# Predicted effects of sequence changes in a minibinder against Toxin Y4kP

The target was Toxin Y4kP, a bacterial protein; the sequence shown may be one domain of it. The binder was an 83-residue minibinder. Both chains are numbered sequentially.

Target sequence: MKLRWTKRALAEIDAIFAYVSTDSPTAAERLALLIETKVQSLLDHPNLGRPGRVDGTREFVVTGTPYILPYRVRNGRVEILAVLHASQQWPDQL
Starting binder sequence: RASSEAEAIAREFREFEERLRRREDDDEDDEDDDDDDDEYDTKVLQLLIVFRRFFARLLKSGGKEEAEKLAQEYRRVFQEVIA

Here is the predicted structure of the unmutated complex.
Amino acid sequence: MKLRWTKRALAEIDAIFAYVSTDSPTAAERLALLIETKVQSLLDHPNLGRPGRVDGTREFVVTGTPYILPYRVRNGRVEILAVLHASQQWPDQL
Amino acid sequence: RASSEAEAIAREFREFEERLRRREDDDEDDEDDDDDDDEYDTKVLQLLIVFRRFFARLLKSGGKEEAEKLAQEYRRVFQEVIA
């Protein structure tokens, strides 16, 4: 199973790392490692996420963080479509 | 002088960046992987993760100026990649 990140998802995760780094560069480093580890679990088990709001997508909750990864599985690839924060854009209004 | 460790850390990251660019030129268009987006995404994700490690190492070694230079260069490279 291969991994693909869209440009949107890359920009969003980079912004998160930068935000965390202003508080603690070590925390940003640890978050980056955690994201890599959790995404590897998703590659091993592509159906870990729940069915997404958009047809044909799933949503992976990154446990231990407030972040959710909408993704799609096709052609042997897990495609990370975005990186969303669980706060105001999430469950209370969906 | 006091920043010689910081210079070595920054050099190591630049060499990592350079390896990523050379692999991008390595047949990104012809191995019939059909999709330089796959290599692109993998390289960019590694860049993001590795940058955070080197940035933290530079600050821990007292290399604040080197860390800021690295961050500026990283931001330029990242913006070009996602543009």
């Amino acid at each position: 199973m291969k991994l693909r990140w869209t440009k949107r998802a890359l920009a969003e995760i980079d912004a998160i790392f930068a935000y965390v780094s202003t508080d603690s560069p070590t925390a940003a480093e640890r978050l980056a490692l955690l994201i890599e580890t959790k995404v590897q679990s998703l590659l091993d088990h592509p159906n870990l996420g729940r069915p997404g709001r958009v047809d044909g997508t799933r949503e992976f909750v990154v446990t231990g963080t407030p972040y959710i990864l909408p993704y799609r599985v096709r052609n042997g690839r897990v495609e990370i479509l975005a990186v969303l924060h669980a706060s105001q854009q999430w469950p209370d209004q969906l | 002088r006091a920043s010689s460790e910081a210079e070595a850390i920054a050099r190591e990251f630049r060499e990592f960046e350079e390896r990523l660019r050379r692999r991008e030129d390595d047949d990104e268009d012809d191995e019939d992987d059909d999709d330089d987006d796959d290599e692109y995404d993998t390289k960019v994700l590694q860049l993001l993760i590795v940058f955070r490690r080197f940035f933290a190492r530079l600050l821990k070694s007292g290399g604040k100026e080197e860390a800021e230079k690295l961050a500026q260069e990283y931001r330029r490279v990242f913006q070009e990649v996602i543009a």

The structures, and the shifts in binding reported here, are a model's predictions and not laboratory observations.

The site combined target helix residues, among them Leu10, Asp14, Phe17, Pro25, Ala32 and Glu36, with strand residues including Lys2, Arg4, Trp5 and Arg77. It therefore offered greasy surface, basic side chains and two exposed acids, Asp14 and Glu29, within one footprint.

In the starting model, helix 2 of the binder supplied most of the contacts. Its acidic end, with Asp34 and Asp38, paired with target Arg77, while Asp41 met Arg4 and Trp5. Further along, Val44, Leu45, Leu48 and Ile49 lay against the target helices, Arg52 paired with Asp14, and Phe55, Ala56 and Leu59 surrounded Pro25. Helix 3 added Tyr74 and Phe78, and the backbone of the terminal Ala83 hydrogen-bonded to Lys7.

Each design below was compared with the incumbent, the best design up to that point, which was at first the starting binder.

## 1. Leu48 to Lys

Leu48 sat mid-helix 2, where its nonpolar side chain rested against target Asp14 and Phe17. The change put a long, positively charged side chain there.

For the binder carrying Leu48 to Lys, association with the target was predicted to be strongly disfavored relative to the incumbent, which was retained. The model did not settle on a reliable placement, so no new contacts could be read. A likely reason is that a charged group was poorly suited to the surface beside Phe17, even with acidic Asp14 nearby.

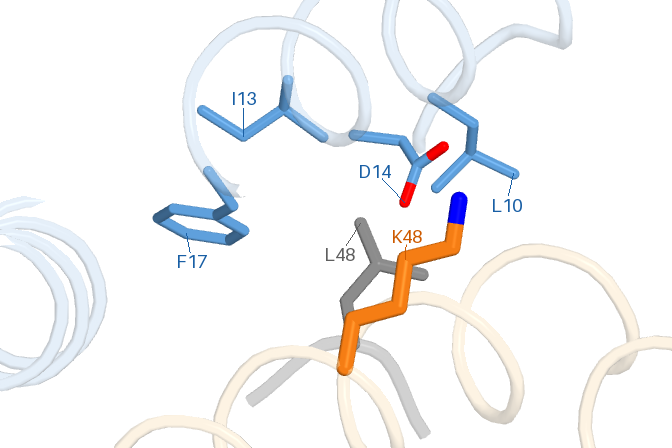
Close-up of the binder change Leu48 to Lys, with the old side chain in gray, the new one in orange and target residues Leu10, Ile13, Asp14 and Phe17 in blue. Dashes in these pictures mark polar contacts in a single prediction; some don't hold up in repeat predictions, and the text doesn't count them.

## 2. Leu48 to Arg

The same position was changed again, this time to arginine, which is also positively charged but bulkier. The incumbent still had Leu48 against target Asp14 and Phe17.

With Leu48 to Arg in place, predicted binding fell sharply, and the incumbent stood. Again the modelled complex was too uncertain to give trustworthy contacts. The result was consistent with the lysine design: a long cation probably did not suit this largely nonpolar spot.

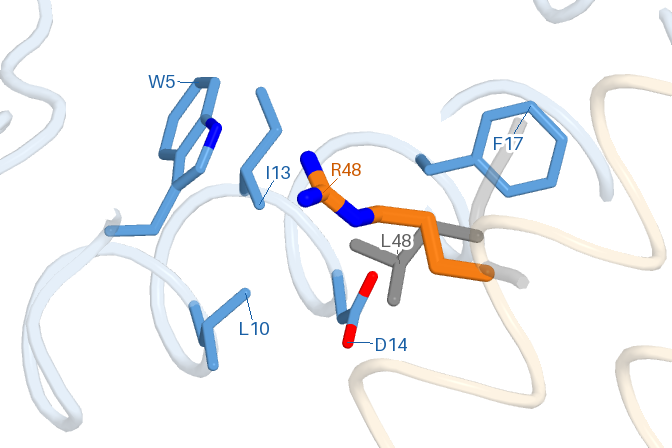
Close-up of the binder change Leu48 to Arg, with target residues Trp5, Leu10, Ile13, Asp14 and Phe17.

## 3. Arg52 to Phe

Arg52, one helical turn beyond Leu48, formed a salt bridge with target Asp14 and also lay along Phe17. The change replaced its charge with an aromatic ring.

Note on Arg52 to Phe: predicted binding went down, plainly though not drastically, and the incumbent was kept. Phe52 contacted target Phe17, Ser21 and Ala28, and binder Phe55 gained contact with Ser21. Leu48, however, lost Asp14, and Phe78 lost Ala11. The added nonpolar contact probably did not repay the lost charge pairing with Asp14.

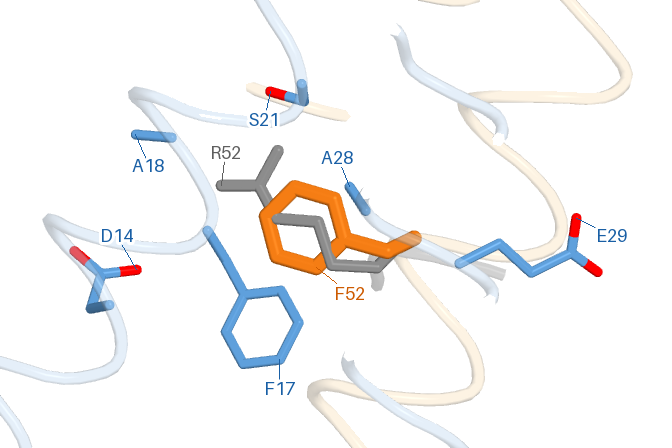
Close-up of the binder change Arg52 to Phe, with target residues Asp14, Phe17, Ala18, Ser21, Ala28 and Glu29.

## 4. Arg52 to Met

Here Arg52, with its salt bridge to target Asp14 and its contact with Phe17, gave way to methionine, a flexible and uncharged side chain.

For the binder carrying Arg52 to Met, association was predicted to be disfavored relative to the incumbent, again by a plain margin, and the change was not carried forward. Met52 kept the contact with Phe17 but could not pair with Asp14. Leu48 and Tyr74 also lost their packing against Asp14, and Phe78 lost Ala11. As with phenylalanine, the missing positive charge is the likeliest reason.

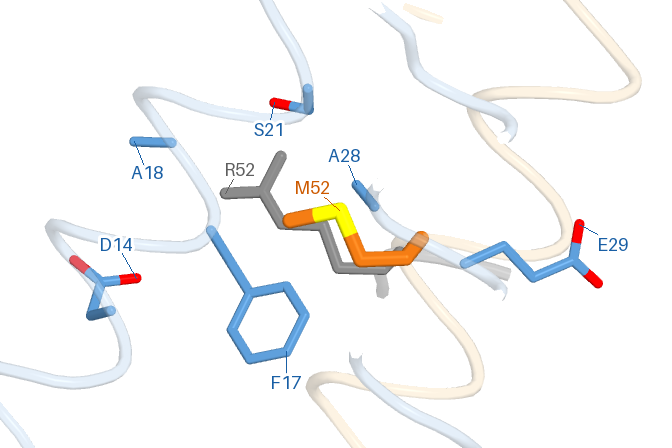
Close-up of the binder change Arg52 to Met, with target residues Asp14, Phe17, Ala18, Ser21, Ala28 and Glu29.

## 5. Tyr40 to Leu and Leu48 to Phe

Two changes were made together in helix 2. Tyr40 had no lasting contact with the target, whereas Leu48 lay against target Asp14 and Phe17. The second change kept position 48 nonpolar but made it larger.

With Tyr40 to Leu and Leu48 to Phe in place, predicted binding fell sharply, and the incumbent remained. No dependable arrangement of the complex emerged, so neither new side chain could be assigned contacts. The extra bulk of Phe48 may have been hard to fit, but the two changes were not separated and the loss cannot be pinned on either.

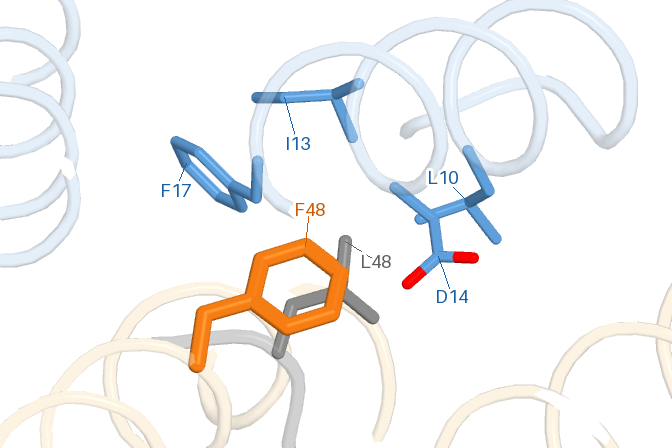
Close-up of the binder change Leu48 to Phe, with target residues Leu10, Ile13, Asp14 and Phe17.

## 6. Phe78 to Pro

Phe78, on helix 3, placed its aromatic ring against target Leu10, Ala11 and Asp14. Proline is much smaller and is usually a poor fit within a helix.

Note on Phe78 to Pro: predicted binding went down by a large margin, and the incumbent was unchanged. The model gave no trustworthy pose from which to read contacts. Loss of the ring and disturbance of helix 3 are both plausible causes, and this design could not tell them apart.

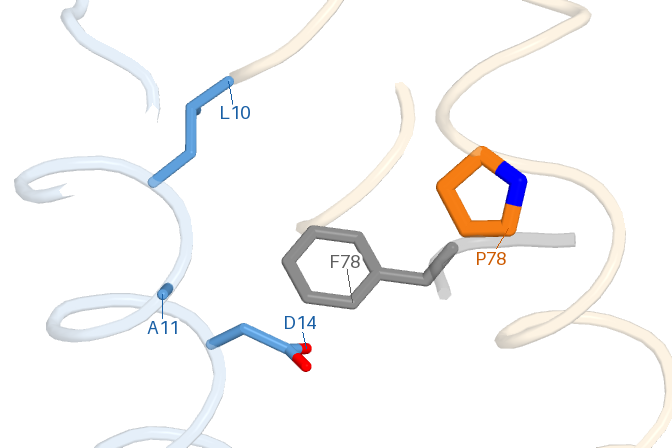
Close-up of the binder change Phe78 to Pro, with target residues Leu10, Ala11 and Asp14.

## 7. Asp35 to Asn

Asp35 lay in the acidic stretch of helix 2 and had no lasting target contact in the incumbent. Asparagine is close to it in size but carries no charge.

For the binder carrying Asp35 to Asn, association was predicted to be about on par with the incumbent, which was kept. Asn35 made no steady contact either, and nearby Asp41 lost its packing against target Arg4. The small effect fits a residue that was not engaged with the target to begin with.

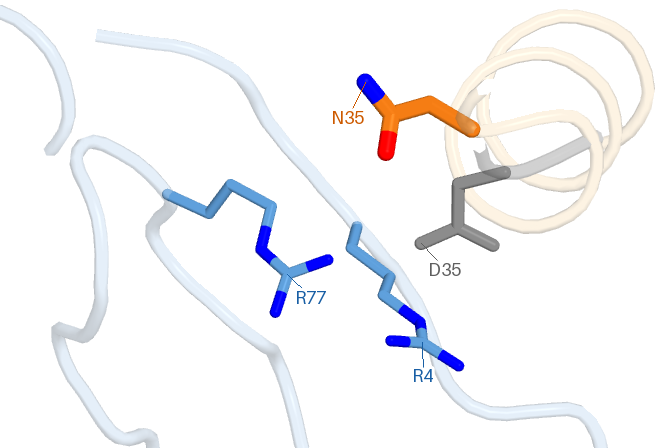
Close-up of the binder change Asp35 to Asn, with target residues Arg4 and Arg77.

## 8. Asp34 to Glu and Asp41 to Ser

Two acidic positions on helix 2 were changed together. Asp34 formed a salt bridge with target Arg77. Asp41 packed against Arg4 and Trp5, and its side chain hydrogen-bonded to the backbone of Trp5. The first change kept the charge on a longer side chain; the second removed it but kept a small polar group.

With Asp34 to Glu and Asp41 to Ser in place, predicted binding rose plainly, and this design became the incumbent. Glu34 had only marginal contact with Arg77, but Asp35 took up a salt bridge there. Ser41 kept both the hydrogen bond to the Trp5 backbone and the packing against Trp5. Serine's small polar side chain evidently sufficed for that bond, though the gain cannot be divided between the changes.

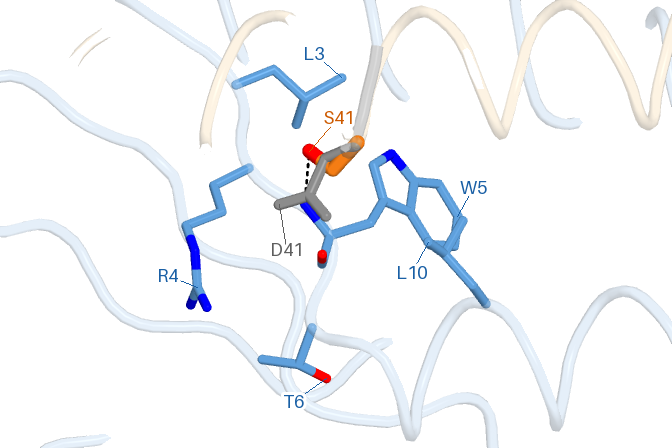
Close-up of the binder change Asp41 to Ser, with target residues Leu3, Arg4, Trp5, Thr6 and Leu10.

## 9. Ala56 to Phe

In the new incumbent, Ala56 of helix 2 sat against target Pro25 and Glu29. The change introduced a large aromatic ring in place of a methyl group.

Note on Ala56 to Phe: predicted binding went down by a large margin, and the incumbent was retained. Phe56 reached Ser21 and Pro25, and Asp38 gained contact with Lys2. In exchange, Arg53 lost Glu29, while Phe55 and Leu59 both lost Pro25. The ring was probably too large for this spot and displaced its neighbors.

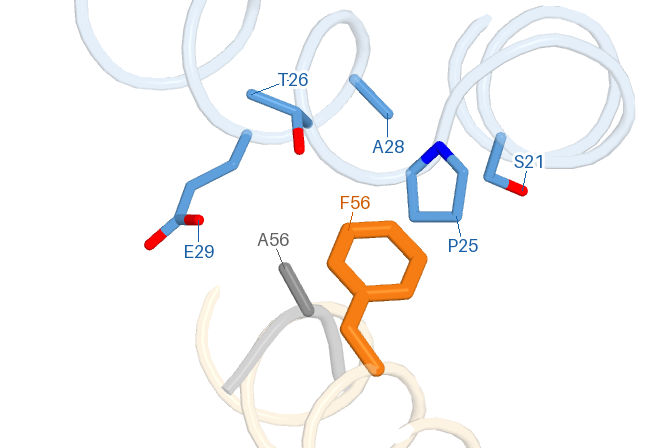
Close-up of the binder change Ala56 to Phe, with target residues Ser21, Pro25, Thr26, Ala28 and Glu29.

## 10. Asp33 to Pro

Asp33 belonged to the acidic stretch of helix 2 and had no steady target contact. The change removed a charge and introduced a residue that often disrupts helices.

For the binder carrying Asp33 to Pro, association was predicted to be about on par with the incumbent, which stayed in place. Pro33 made no steady contact either. With nothing at the interface to lose, a near-neutral result is unsurprising.

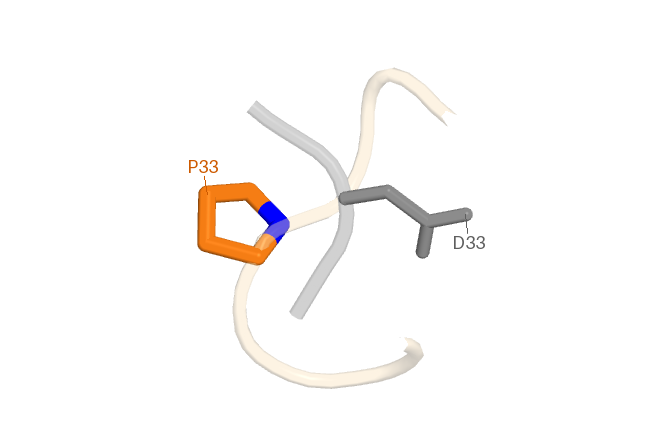
Close-up of the binder change Asp33 to Pro, with no target residue close enough to be drawn.

## 11. Val81 to Gln

Val81, near the end of helix 3, had only fleeting contact with target Lys7. Glutamine is longer and polar.

With Val81 to Gln in place, predicted binding rose plainly, and the change was carried forward. Gln81 itself was no more engaged with Lys7 than valine had been. Elsewhere, Leu45 gained contact with target Leu10, and Ile82 with Ala11. A polar side chain may simply suit an edge position better, but the direct contacts do not explain the gain.

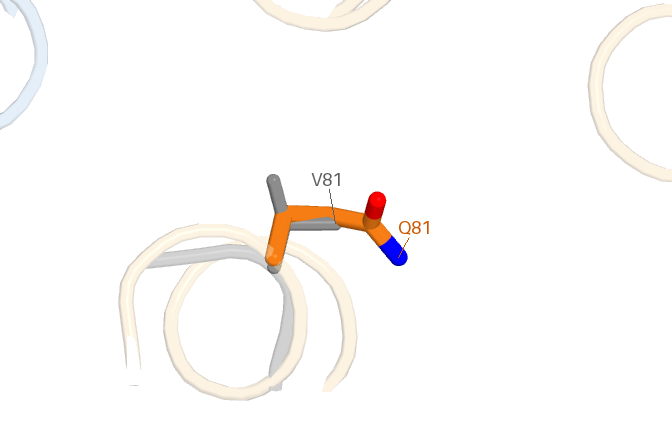
Close-up of the binder change Val81 to Gln, with no target residue close enough to be drawn.

## 12. Leu48 to Ala

Position 48 was revisited in the updated incumbent, where Leu48 contacted target Ile13 and Phe17. Alanine kept the site nonpolar but removed most of the side chain.

Note on Leu48 to Ala: predicted binding went up plainly, and this design became the incumbent. Ala48 still touched Phe17 but not Ile13. Ala56 also lost Glu29, and Phe78 lost Ala11, so the contact list alone would not have suggested a gain. Limited space beside Phe17 is a possible reason, and it agrees with the poor predictions for larger residues here.

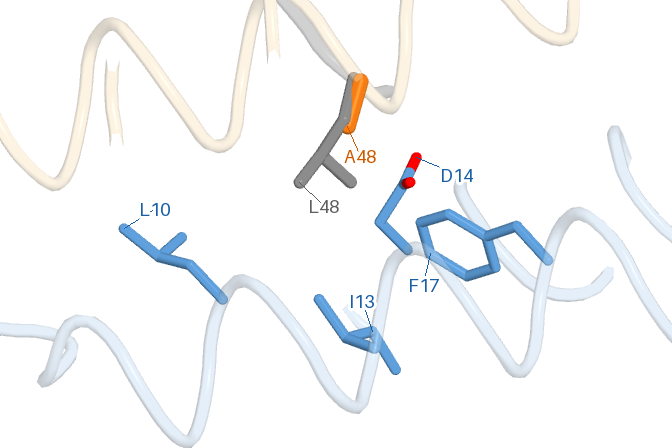
Close-up of the binder change Leu48 to Ala, with target residues Leu10, Ile13, Asp14 and Phe17.

## 13. Ser41 to Met and Ile49 to Thr

Both changes were on helix 2. Ser41 hydrogen-bonded through its side chain to the backbone of target Trp5 and packed against that residue. Ile49 packed against target Ala32 and Glu36.

For the binder carrying Ser41 to Met and Ile49 to Thr, association was predicted to be plainly disfavored relative to the incumbent, which was kept. Met41 turned to Lys7 and Leu10 and gave up Trp5, whereas Thr49 still met Ala32 and Glu36. Methionine's side chain cannot replace serine's hydrogen bond, a plausible part of the loss, but the share due to Thr49 is unknown.

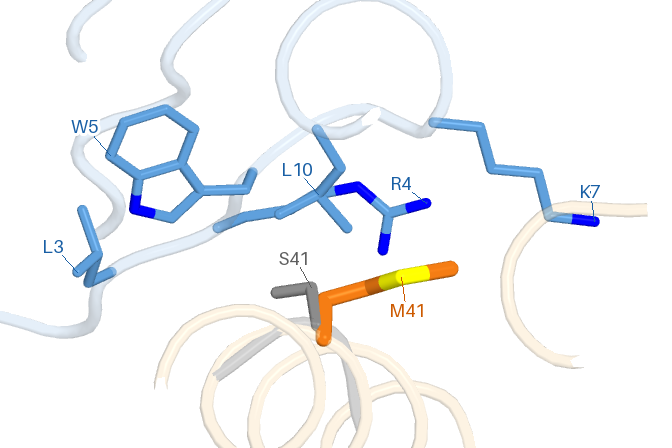
Close-up of the binder change Ser41 to Met, with target residues Leu3, Arg4, Trp5, Lys7 and Leu10.

## 14. Asp35 to Thr

By this stage Asp35 was modelled in a salt bridge with target Lys2. Threonine is polar but uncharged.

With Asp35 to Thr in place, predicted binding stayed about level, and the incumbent did not change. Thr35 had only slight contact with Lys2. The salt bridge was apparently worth little overall, in keeping with the near-neutral asparagine design.

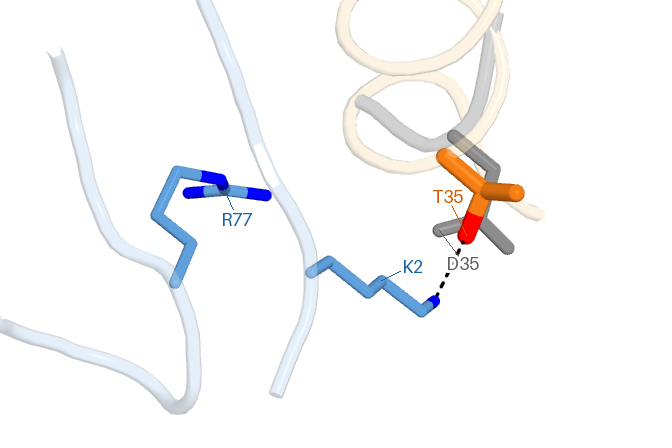
Close-up of the binder change Asp35 to Thr, with target residues Lys2 and Arg77.

## 15. Tyr74 to Gln

Tyr74, on helix 3, both hydrogen-bonded to target Asp14 and packed against it. Glutamine is polar too, but lacks the aromatic ring.

Note on Tyr74 to Gln: predicted binding went down by a large margin, and the incumbent was retained. Gln74 made no steady contact, and Arg52 lost its salt bridge with Asp14, though Ile49 gained contact with Phe17. Polarity alone was evidently no substitute for tyrosine, and the loss of both partners of Asp14 probably accounts for much of the drop.

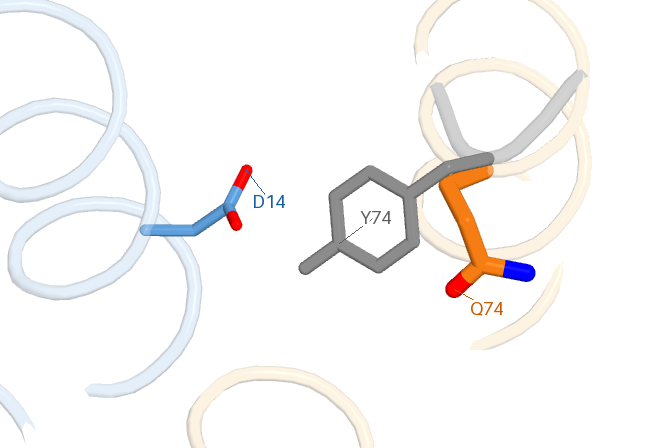
Close-up of the binder change Tyr74 to Gln, with target residue Asp14.

## 16. Leu59 to Phe

Leu59, toward the end of helix 2, packed against target Pro25. Phenylalanine kept the position nonpolar and made it larger.

For the binder carrying Leu59 to Phe, association was predicted to be about on par with the incumbent, which was kept. Phe59 still packed against Pro25, and Ala56 regained Glu29. Either nonpolar side chain seemed to serve here.

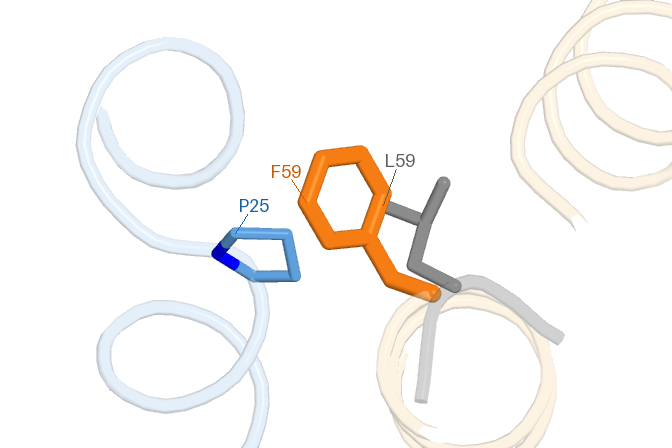
Close-up of the binder change Leu59 to Phe, with target residue Pro25.

## Final design

The best design overall was the incumbent from design 12, carrying Asp34 to Glu, Asp41 to Ser, Leu48 to Ala and Val81 to Gln. Its predicted binding was far better than that of the starting binder, and its interface was modelled with confidence.

Final binder sequence: RASSEAEAIAREFREFEERLRRREDDDEDDEDDEDDDDEYSTKVLQLAIVFRRFFARLLKSGGKEEAEKLAQEYRRVFQEQIA

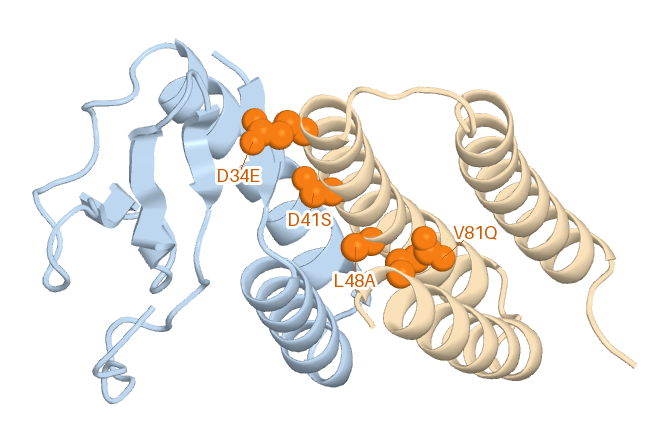
The whole final complex, with the target in pale blue, the binder in pale orange and the side chains that differ from the start as orange spheres.

## What this target wants from a binder

The predictions favor a pair of residues around target Asp14: a positive charge at position 52 and tyrosine at 74. Neither phenylalanine nor methionine replaced Arg52, and glutamine did not replace Tyr74. Beside Phe17, position 48 is best kept small and nonpolar; lysine and arginine are to be avoided, and phenylalanine probably so, although it was tried only alongside another change.

Around Pro25, alanine is preferred to phenylalanine at 56, while 59 accepts either leucine or phenylalanine. Phe78 appears worth keeping against Leu10 and Asp14, with proline a clear risk. At 41, a small side chain able to hydrogen-bond to the Trp5 backbone looks suitable, but both tests there were paired with other changes.

Asp38 maintains a salt bridge with Arg77 in the final model, though it was never varied. Positions 33 and 35 tolerate substitution, so charge there seems optional. Glutamine is favored over valine at 81, for reasons the contacts leave open.